User: The target is bacterial 3-hydroxyanthranilate 3,4-dioxygenase.

Target sequence: MMFKMPIVDLMKEGDKLAESGKRVSVLWQEPESLVFLARGREYRSEFHINPSDEMMYMVKGQMNLHYRTPEGKEEIAVLSQGSVIYTPSGIPHSPRFPPDAYLLVQERKRKPEEIDRFQWFCPSCDAFLHEESCHVADYKADPVSKAYQRFFDSEEFRTCKSCGTVMPKP

Starting binder: SEDNDKDNSPEYQEFKLGFLMSKREIRKLAKDIEEGKAPETFIEGTIVESERALAHLKDIMPRKYRELKKDFEKVKGLVEAYLRR

Here is the predicted structure of the unmutated complex.
């Protein structure tokens, strides 16, 4: 048996994802590294607080990476095709890009004690709405979907206490 | 609170979120311009997202489309003046 280091064509892998309708292809889930290719979702609302650093490479199309500074201000980093960005651990971020665009993400595999956090802010006035958390043991098992479901299934969580807007359920 | 023929469709909920998000971002951009601190990347990002939201809304939510378009054209005028300063 010969040792090999598999080669992935990111454009072909993205096209395969698009044909299947899936949003994520896990390329590698190794002892220290998690690498995946993602298709976009334009109206995603959550901000992810990752205990891992992230490196993001824009394979196809363009992404608006919304993030919040340590002072709490929302900013946008605009990534054109071929661009790379480093997102430090703990920075709330929300990658927004269309379903026909492809993003390569490299992260660290989570330690047993580490918790991913997801925050929502009012789509009208930007006041904080709610936070959910989960532990990501196996990225292929999609543990974050349950966290999203808990938020969206609660009209109370989606209701802004500052302005009364109710965030719509996608 | 305004209703139209497509208010209860699954498409309505997704596009209503897009409308609200874009409207808030347009308001934030106008405020940042007024305060003299609008970053070029936020300007670029807001314009791109607003144009996509308008394209999505045009046929599904025509009243929301007209409302967002009015706000968008106003902020584009502010951006043009801001970039000339």
């Amino acid at each position: 048996m010969m040792f090999k280091m598999p080669i992935v064509d990111l454009m072909k892998e993205g096209d395969k994802l698009a044909e299947s309708g899936k949003r994520v292809s896990v390329l590698w889930q190794e002892p220290e590294s998690l690498v995946f290719l993602a298709r976009g979702r334009e109206y995603r609302s959550e901000f992810h607080i990752n205990p891992s650093d992230e490196m993001m490479y824009m394979v196809k199309g363009q992404m608006n990476l919304h993030y919040r500074t340590p002072e709490g201000k929302e900013e946008i980093a605009v990534l054109s095709q071929g661009s790379v960005i480093y997102t430090p651990s703990g920075i709330p971020h929300s990658p927004r890009f269309p379903p026909d665009a492809y993003l390569l993400v490299q992260e660290r595999k989570r330690k047993p004690e580490e918790i991913d956090r997801f925050q929502w802010f009012c789509p009208s006035c930007d006041a904080f709405l709610h936070e959910e958390s989960c532990h990501v043991a196996d990225y292929k098992a999609d543990p974050v979907s349950k966290a999203y479901q808990r938020f969206f299934d609660s009209e109370e969580f989606r209701t802004c206490k500052s302005c009364g807007t109710v965030m719509p359920k996608p | 609170s305004e209703d139209n023929d497509k208010d209860n469709s699954p498409e309505y909920q997704e596009f209503k979120l897009g409308f609200l998000m874009s409207k808030r971002e347009i308001r934030k951009l106008a405020k940042d311009i007024e305060e003299g601190k609008a970053p070029e990347t936020f300007i670029e990002g807001t314009i791109v997202e607003s144009e996509r939201a308008l394209a999505h809304l045009k046929d599904i939510m025509p009243r929301k489309y007209r409302e967002l378009k009015k706000d968008f054209e106003k902020v584009k005028g502010l951006v043009e003046a801001y970039l000339r300063r």

Model: All structures and binding outcomes here are computational estimates, and none has been measured.

User: What happens to the binder with glutamate in place of Gln13, tyrosine in place of Met21 and methionine in place of Arg52?

Model: It ranks far worse than the start, which remains the running best. Originally, Met21 rests against the target's Tyr43 and Pro123, and Arg52 forms a salt bridge with target Glu42. Methionine cannot keep that charge pair, and tyrosine may be too bulky, but the variant has no reliably predicted binding position to show the cause.

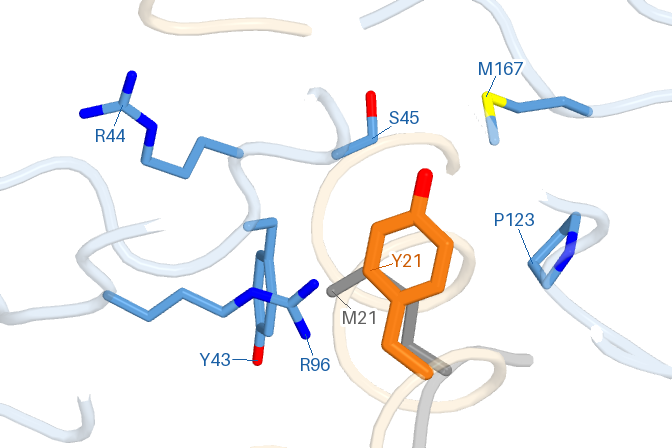
Tyrosine in place of Met21, overlaid on the earlier pose near target Tyr43 and Pro123, with the old side chain gray, the new orange and target residues blue. The close-ups each come from a single predicted structure, whose polar contacts are dashed; the text follows the consensus of the predictions, so the two can differ.

User: What about valine in place of Leu17, aspartate in place of Met21 and leucine in place of Thr46?

Model: This comes out far behind in the prediction, with no dependable placement on the target. Binder Leu17 and Met21 both cover the target's Tyr43 and Pro123, while Thr46 only grazes target Ile76. Burying aspartate's charge against those rings is plausibly costly, though its effect is not isolated.

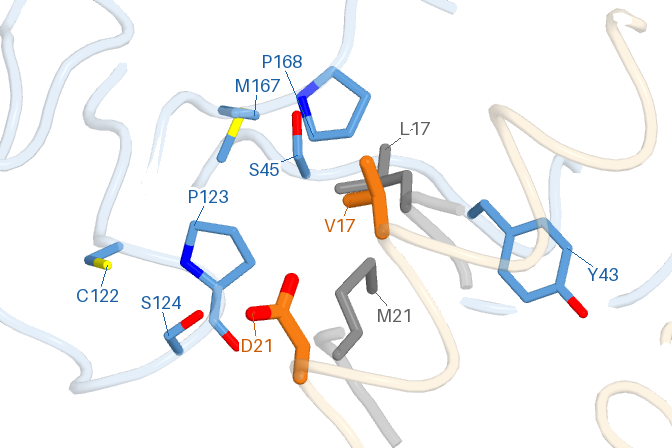
Valine in place of Leu17 and aspartate in place of Met21, overlaid on the earlier pose near target Tyr43, Pro123 and Pro168.

User: And phenylalanine in place of Lys16, leucine in place of Met21 and tyrosine in place of Arg24?

Model: The set is expected to reduce affinity greatly. In the start, Lys16 touches target Pro168, and Arg24 pairs with target Glu74 and Asp126. The new contacts are too uncertain to read. Every round so far replaces binder Met21, which suggests, without proving, that its flexible, unbranched chain matters.

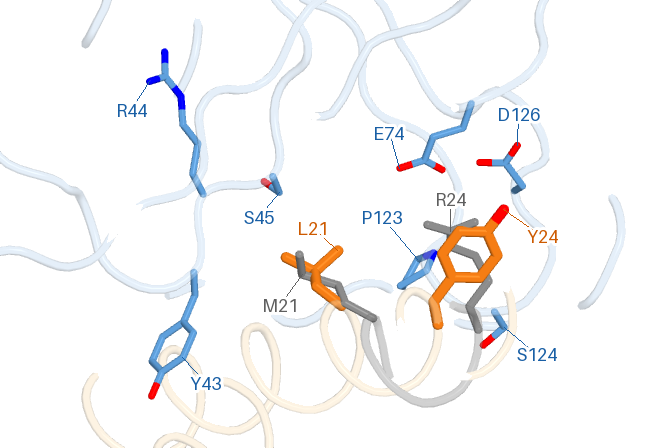
Tyrosine in place of Arg24 and leucine in place of Met21, with target Tyr43, Glu74, Pro123 and Asp126.

User: How about tryptophan in place of Gly18, methionine in place of Glu44 and leucine in place of Glu49?

Model: That variant ranks far worse. Trp18 adds packing against target Glu42 and Tyr43, but Met44 loses contact with target Val78, and Leu49 cannot make glutamate's hydrogen bonds to target Asn64 and His66. Those losses may outweigh the added packing.

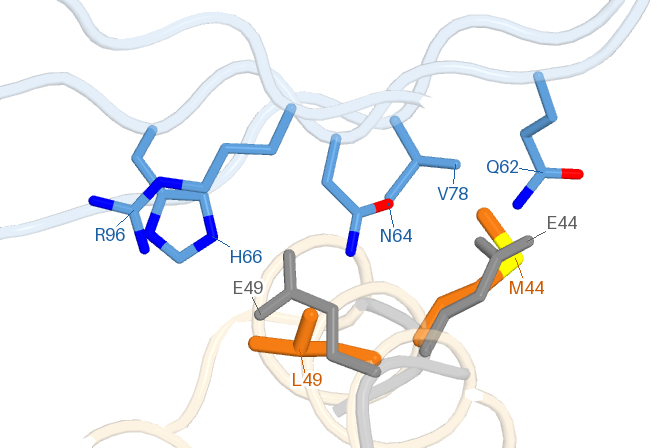
Leucine in place of Glu49 and methionine in place of Glu44, with target Asn64, His66 and Val78.

User: What comes of glycine in place of Thr41, isoleucine in place of Val48 and glutamate in place of Ala55?

Model: They are predicted to be strongly deleterious, so the start stays the running best. Thr41 originally hydrogen-bonds to the backbone of target Ile76, while the other two positions make little or no contact. Glycine has no hydroxyl and may loosen the helix, but no trustworthy complex emerges to check this.

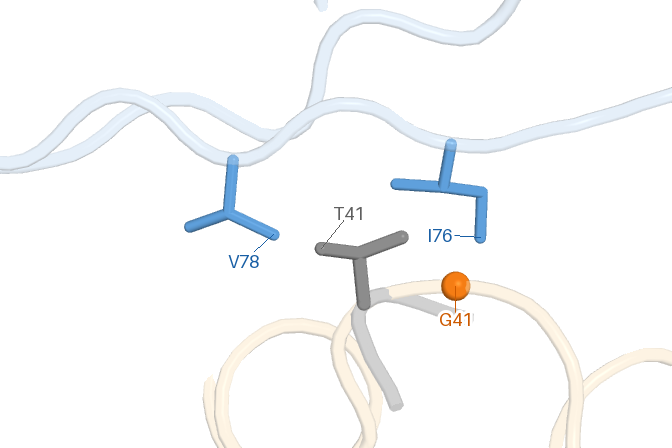
Glycine in place of Thr41, with target Ile76 and Val78.

User: And histidine in place of Arg52 alone?

Model: It comes out ahead in the prediction and becomes the running best. The salt bridge to target Glu42 gives way to a hydrogen bond, with packing retained. Binder Met21 also gains contact with target Ser45, and binder Arg27 bonds to the backbone of target Ser124. A shorter polar side chain may let the helices settle more comfortably.

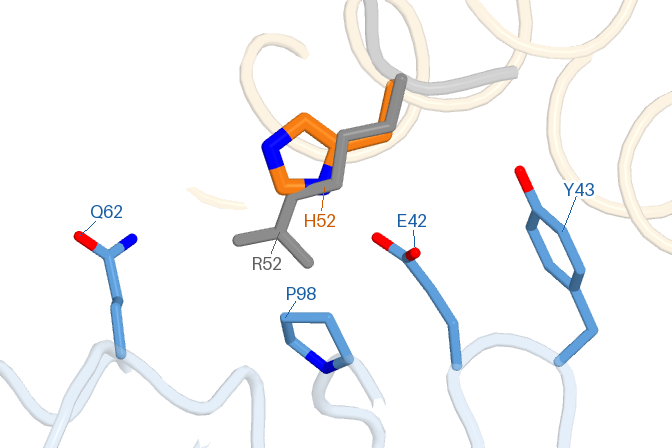
Histidine in place of Arg52, near target Glu42 and Tyr43.

User: On that design, what about leucine in place of Phe15, tyrosine in place of Glu25 and isoleucine in place of Val48?

Model: Together they are expected to enhance affinity, and all three join His52 in the running best. Glu25 pairs with target Arg96 but sits near the like charge of target Glu74. Tyr25 hydrogen-bonds to both and lies against target His66. Leu15 still meets target Tyr43, Ile48 stays marginal, and binder Glu14 gains a salt bridge to target Arg41. Relief of repulsion by tyrosine is a plausible explanation, but the credit belongs to the set.

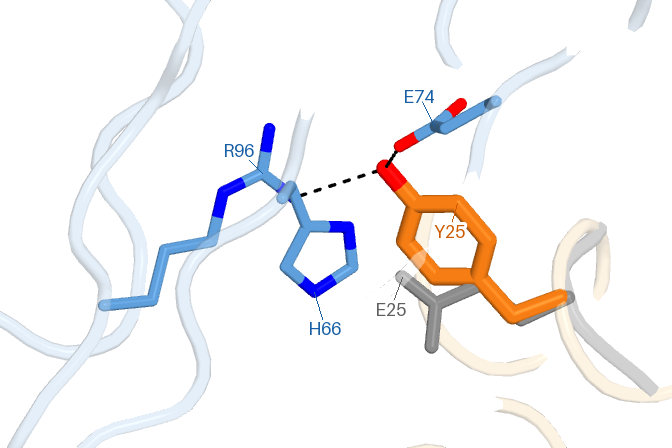
Tyrosine in place of Glu25, among target His66, Glu74 and Arg96.

User: How does isoleucine in place of Leu17 fare?

Model: It is predicted to be neutral and is not kept. Both side chains touch the target's Met167 and Pro168, and isoleucine trades target Pro123 for Pro170, apparently an even exchange of nonpolar contact.

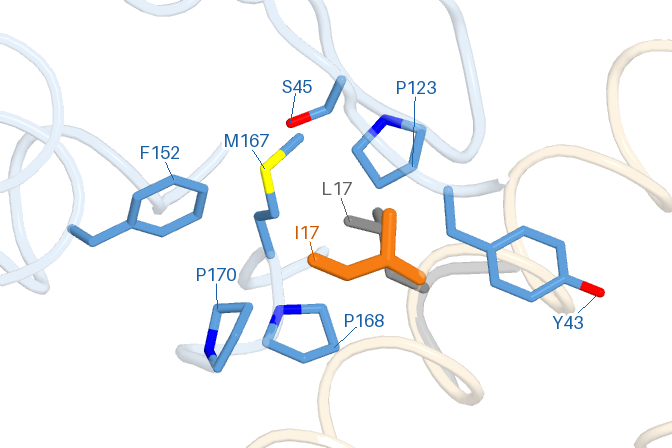
Isoleucine in place of Leu17, near target Pro123, Met167, Pro168 and Pro170.

User: What does leucine in place of Glu49 do by itself?

Model: It ranks far worse than the running best and is dropped. Glutamate hydrogen-bonds to Asn64 and His66 on a target strand, whereas leucine merely brushes Asn64. Other bonds go too, including that from binder His56 to target Tyr43. This round isolates the substitution and suggests that Glu49 is a polar anchor for the second helix.

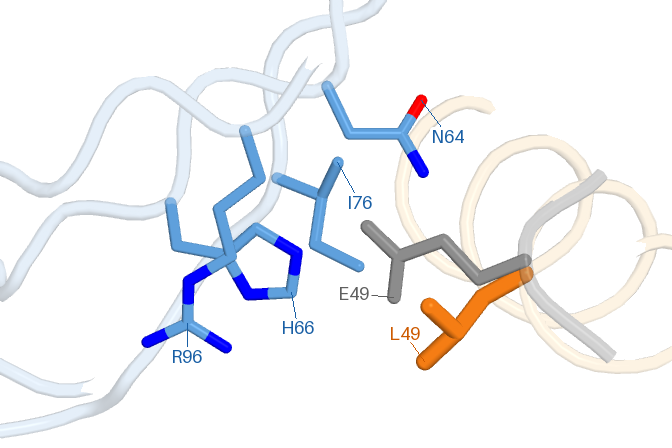
Leucine in place of Glu49, near target Asn64 and His66.

User: And phenylalanine in place of Glu44?

Model: The ranking is about level, so Glu44 stays. Glutamate leans on target Val78, while the ring finds no steady partner, suggesting that this contact contributes little.

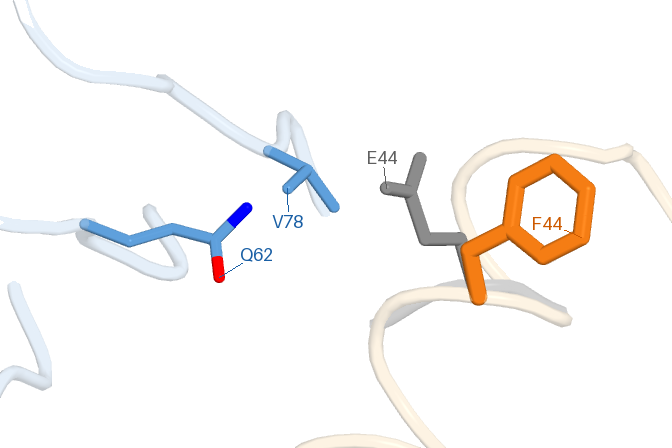
Phenylalanine in place of Glu44, with target Gln62 and Val78.

User: What about arginine in place of Pro39?

Model: Expected affinity is essentially unchanged, and proline is retained. This binder loop position goes from skimming the target's Lys73 and Glu75 to forming a salt bridge with Glu75. Competition from water may leave that pair little net benefit.

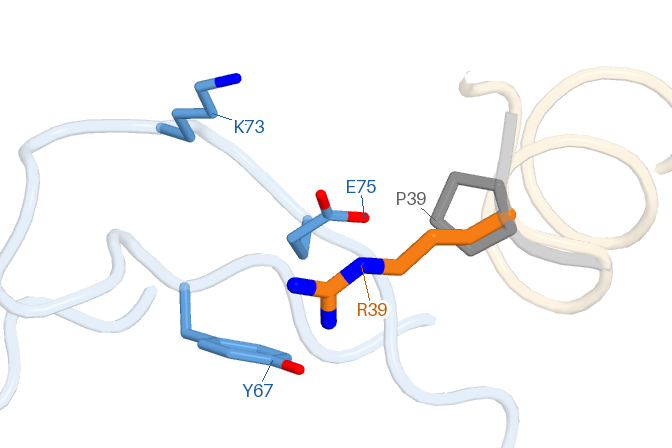
Arginine in place of Pro39, near target Lys73 and Glu75.

User: What follows from alanine in place of Arg24?

Model: It comes out about even in the prediction and is not carried forward. Arginine forms salt bridges with target Glu74 and Asp126 and lies along the target loop from Pro123 to Asp126, where alanine reaches only Ser124. Removing repulsion from target Arg68 might compensate, but the contacts do not fully explain the tolerance.

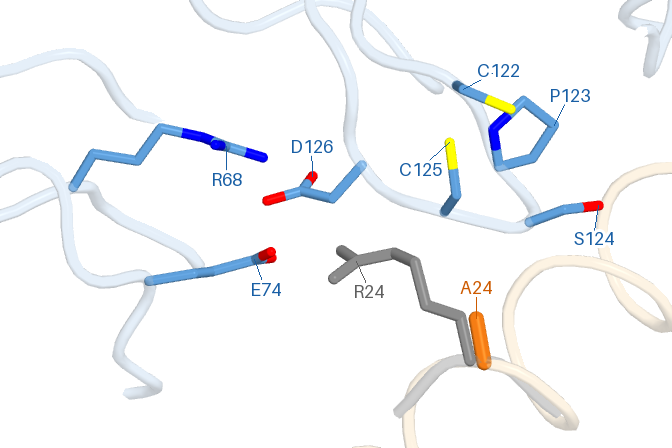
Alanine in place of Arg24, with target Arg68, Glu74, Ser124 and Asp126.

User: How about valine in place of Glu44?

Model: The prediction is neutral, leaving the running best unchanged. Valine scarcely reaches target Val78, again suggesting that glutamate's packing there is dispensable.

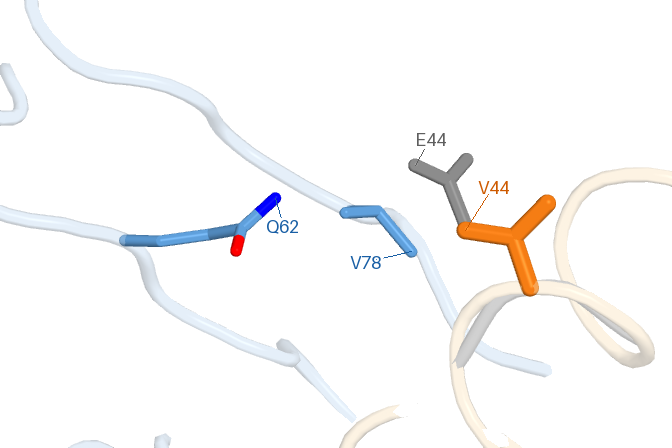
Valine in place of Glu44, with target Gln62 and Val78.

User: And glutamine in place of Leu20?

Model: It ranks about the same, and leucine stays. Glutamine keeps the packing against target Pro123 and Pro168, perhaps through its nonpolar stem, although binder Glu14 loses its salt bridge to target Arg41.

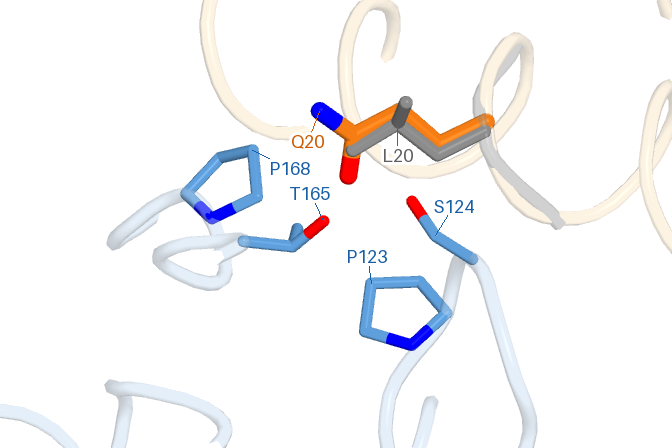
Glutamine in place of Leu20, near target Pro123 and Pro168.

User: What about asparagine in place of Lys16, alanine in place of Glu44 and serine in place of His52?

Model: The combination is predicted to be neutral and is not adopted. Asn16 still meets target Pro168, Ala44 hardly reaches target Val78, and Ser52 keeps the hydrogen bond to target Glu42 without histidine's packing. That fits the idea that a compact hydrogen-bonding residue suffices at position 52.

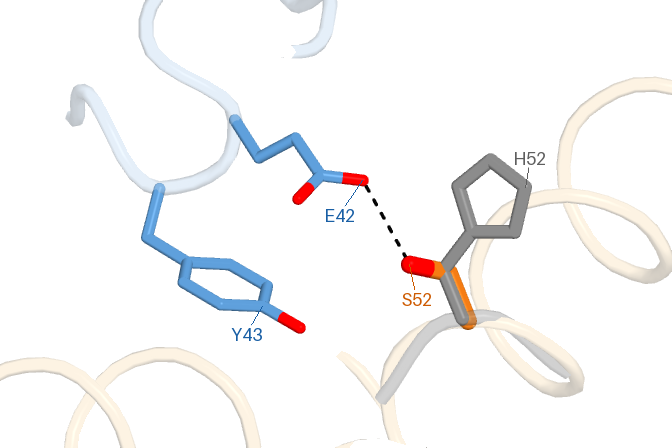
Serine in place of His52, near target Glu42 and Tyr43.

User: And valine in place of Met21, glutamine in place of Asp32 and glutamate in place of Phe42?

Model: This variant falls far behind in the prediction and is set aside. Val21 keeps target Pro123 but loses Tyr43. Binder Glu42 bonds to the backbone of target Ile76 but gives up phenylalanine's packing against target Glu75 and Ile76. Gln32 loses only a faint contact with target Lys73. Either loss of packing could be responsible.

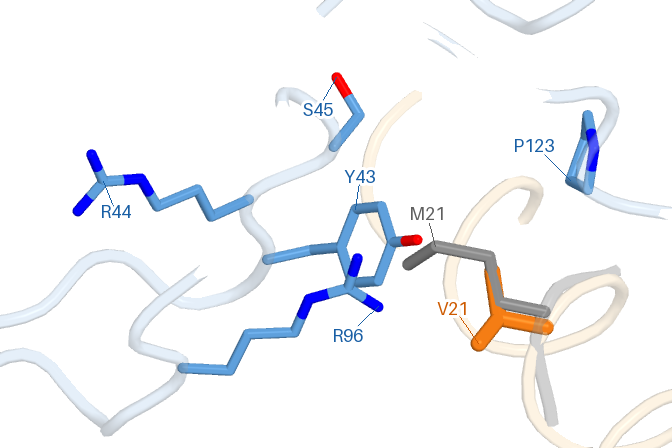
Valine in place of Met21, with target Tyr43 and Pro123.

User: Which design is best overall, and what does this target want?

Model: The best carries leucine in place of Phe15, tyrosine in place of Glu25, isoleucine in place of Val48 and histidine in place of Arg52. It ranks far better than the start, with a confidently predicted interface.

Its sequence: SEDNDKDNSPEYQELKLGFLMSKRYIRKLAKDIEEGKAPETFIEGTIIESEHALAHLKDIMPRKYRELKKDFEKVKGLVEAYLRR

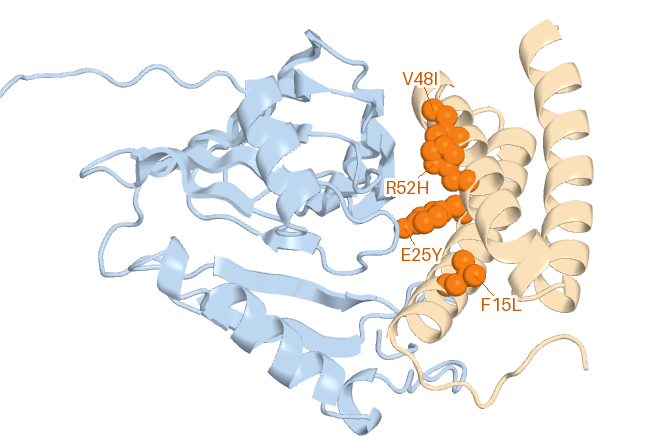
The whole final complex, with the target pale blue, the binder pale orange and side chains that differ from the start as orange spheres.

On the binder's second helix, the predictions most clearly favor Glu49, hydrogen-bonding to target Asn64 and His66, and a compact polar residue at 52, facing target Glu42. On the first helix, they favor leucine or isoleucine at 17, against target Met167 and Pro168.

With less certainty, since the evidence comes from combined substitutions, they favor Met21 against target Tyr43 and Pro123, an uncharged hydrogen-bonding ring at 25 beside target Glu74 and Arg96, and Thr41 and Phe42 along the target strand at Ile76.

Binder positions 20, 24, 39 and 44 tolerate the single substitutions tried, and a salt bridge need not improve the ranking. The predictions argue against a nonpolar residue like leucine at 49 and, more tentatively, against replacing Met21, putting glycine at 41, or placing a negative charge at 25 or 42.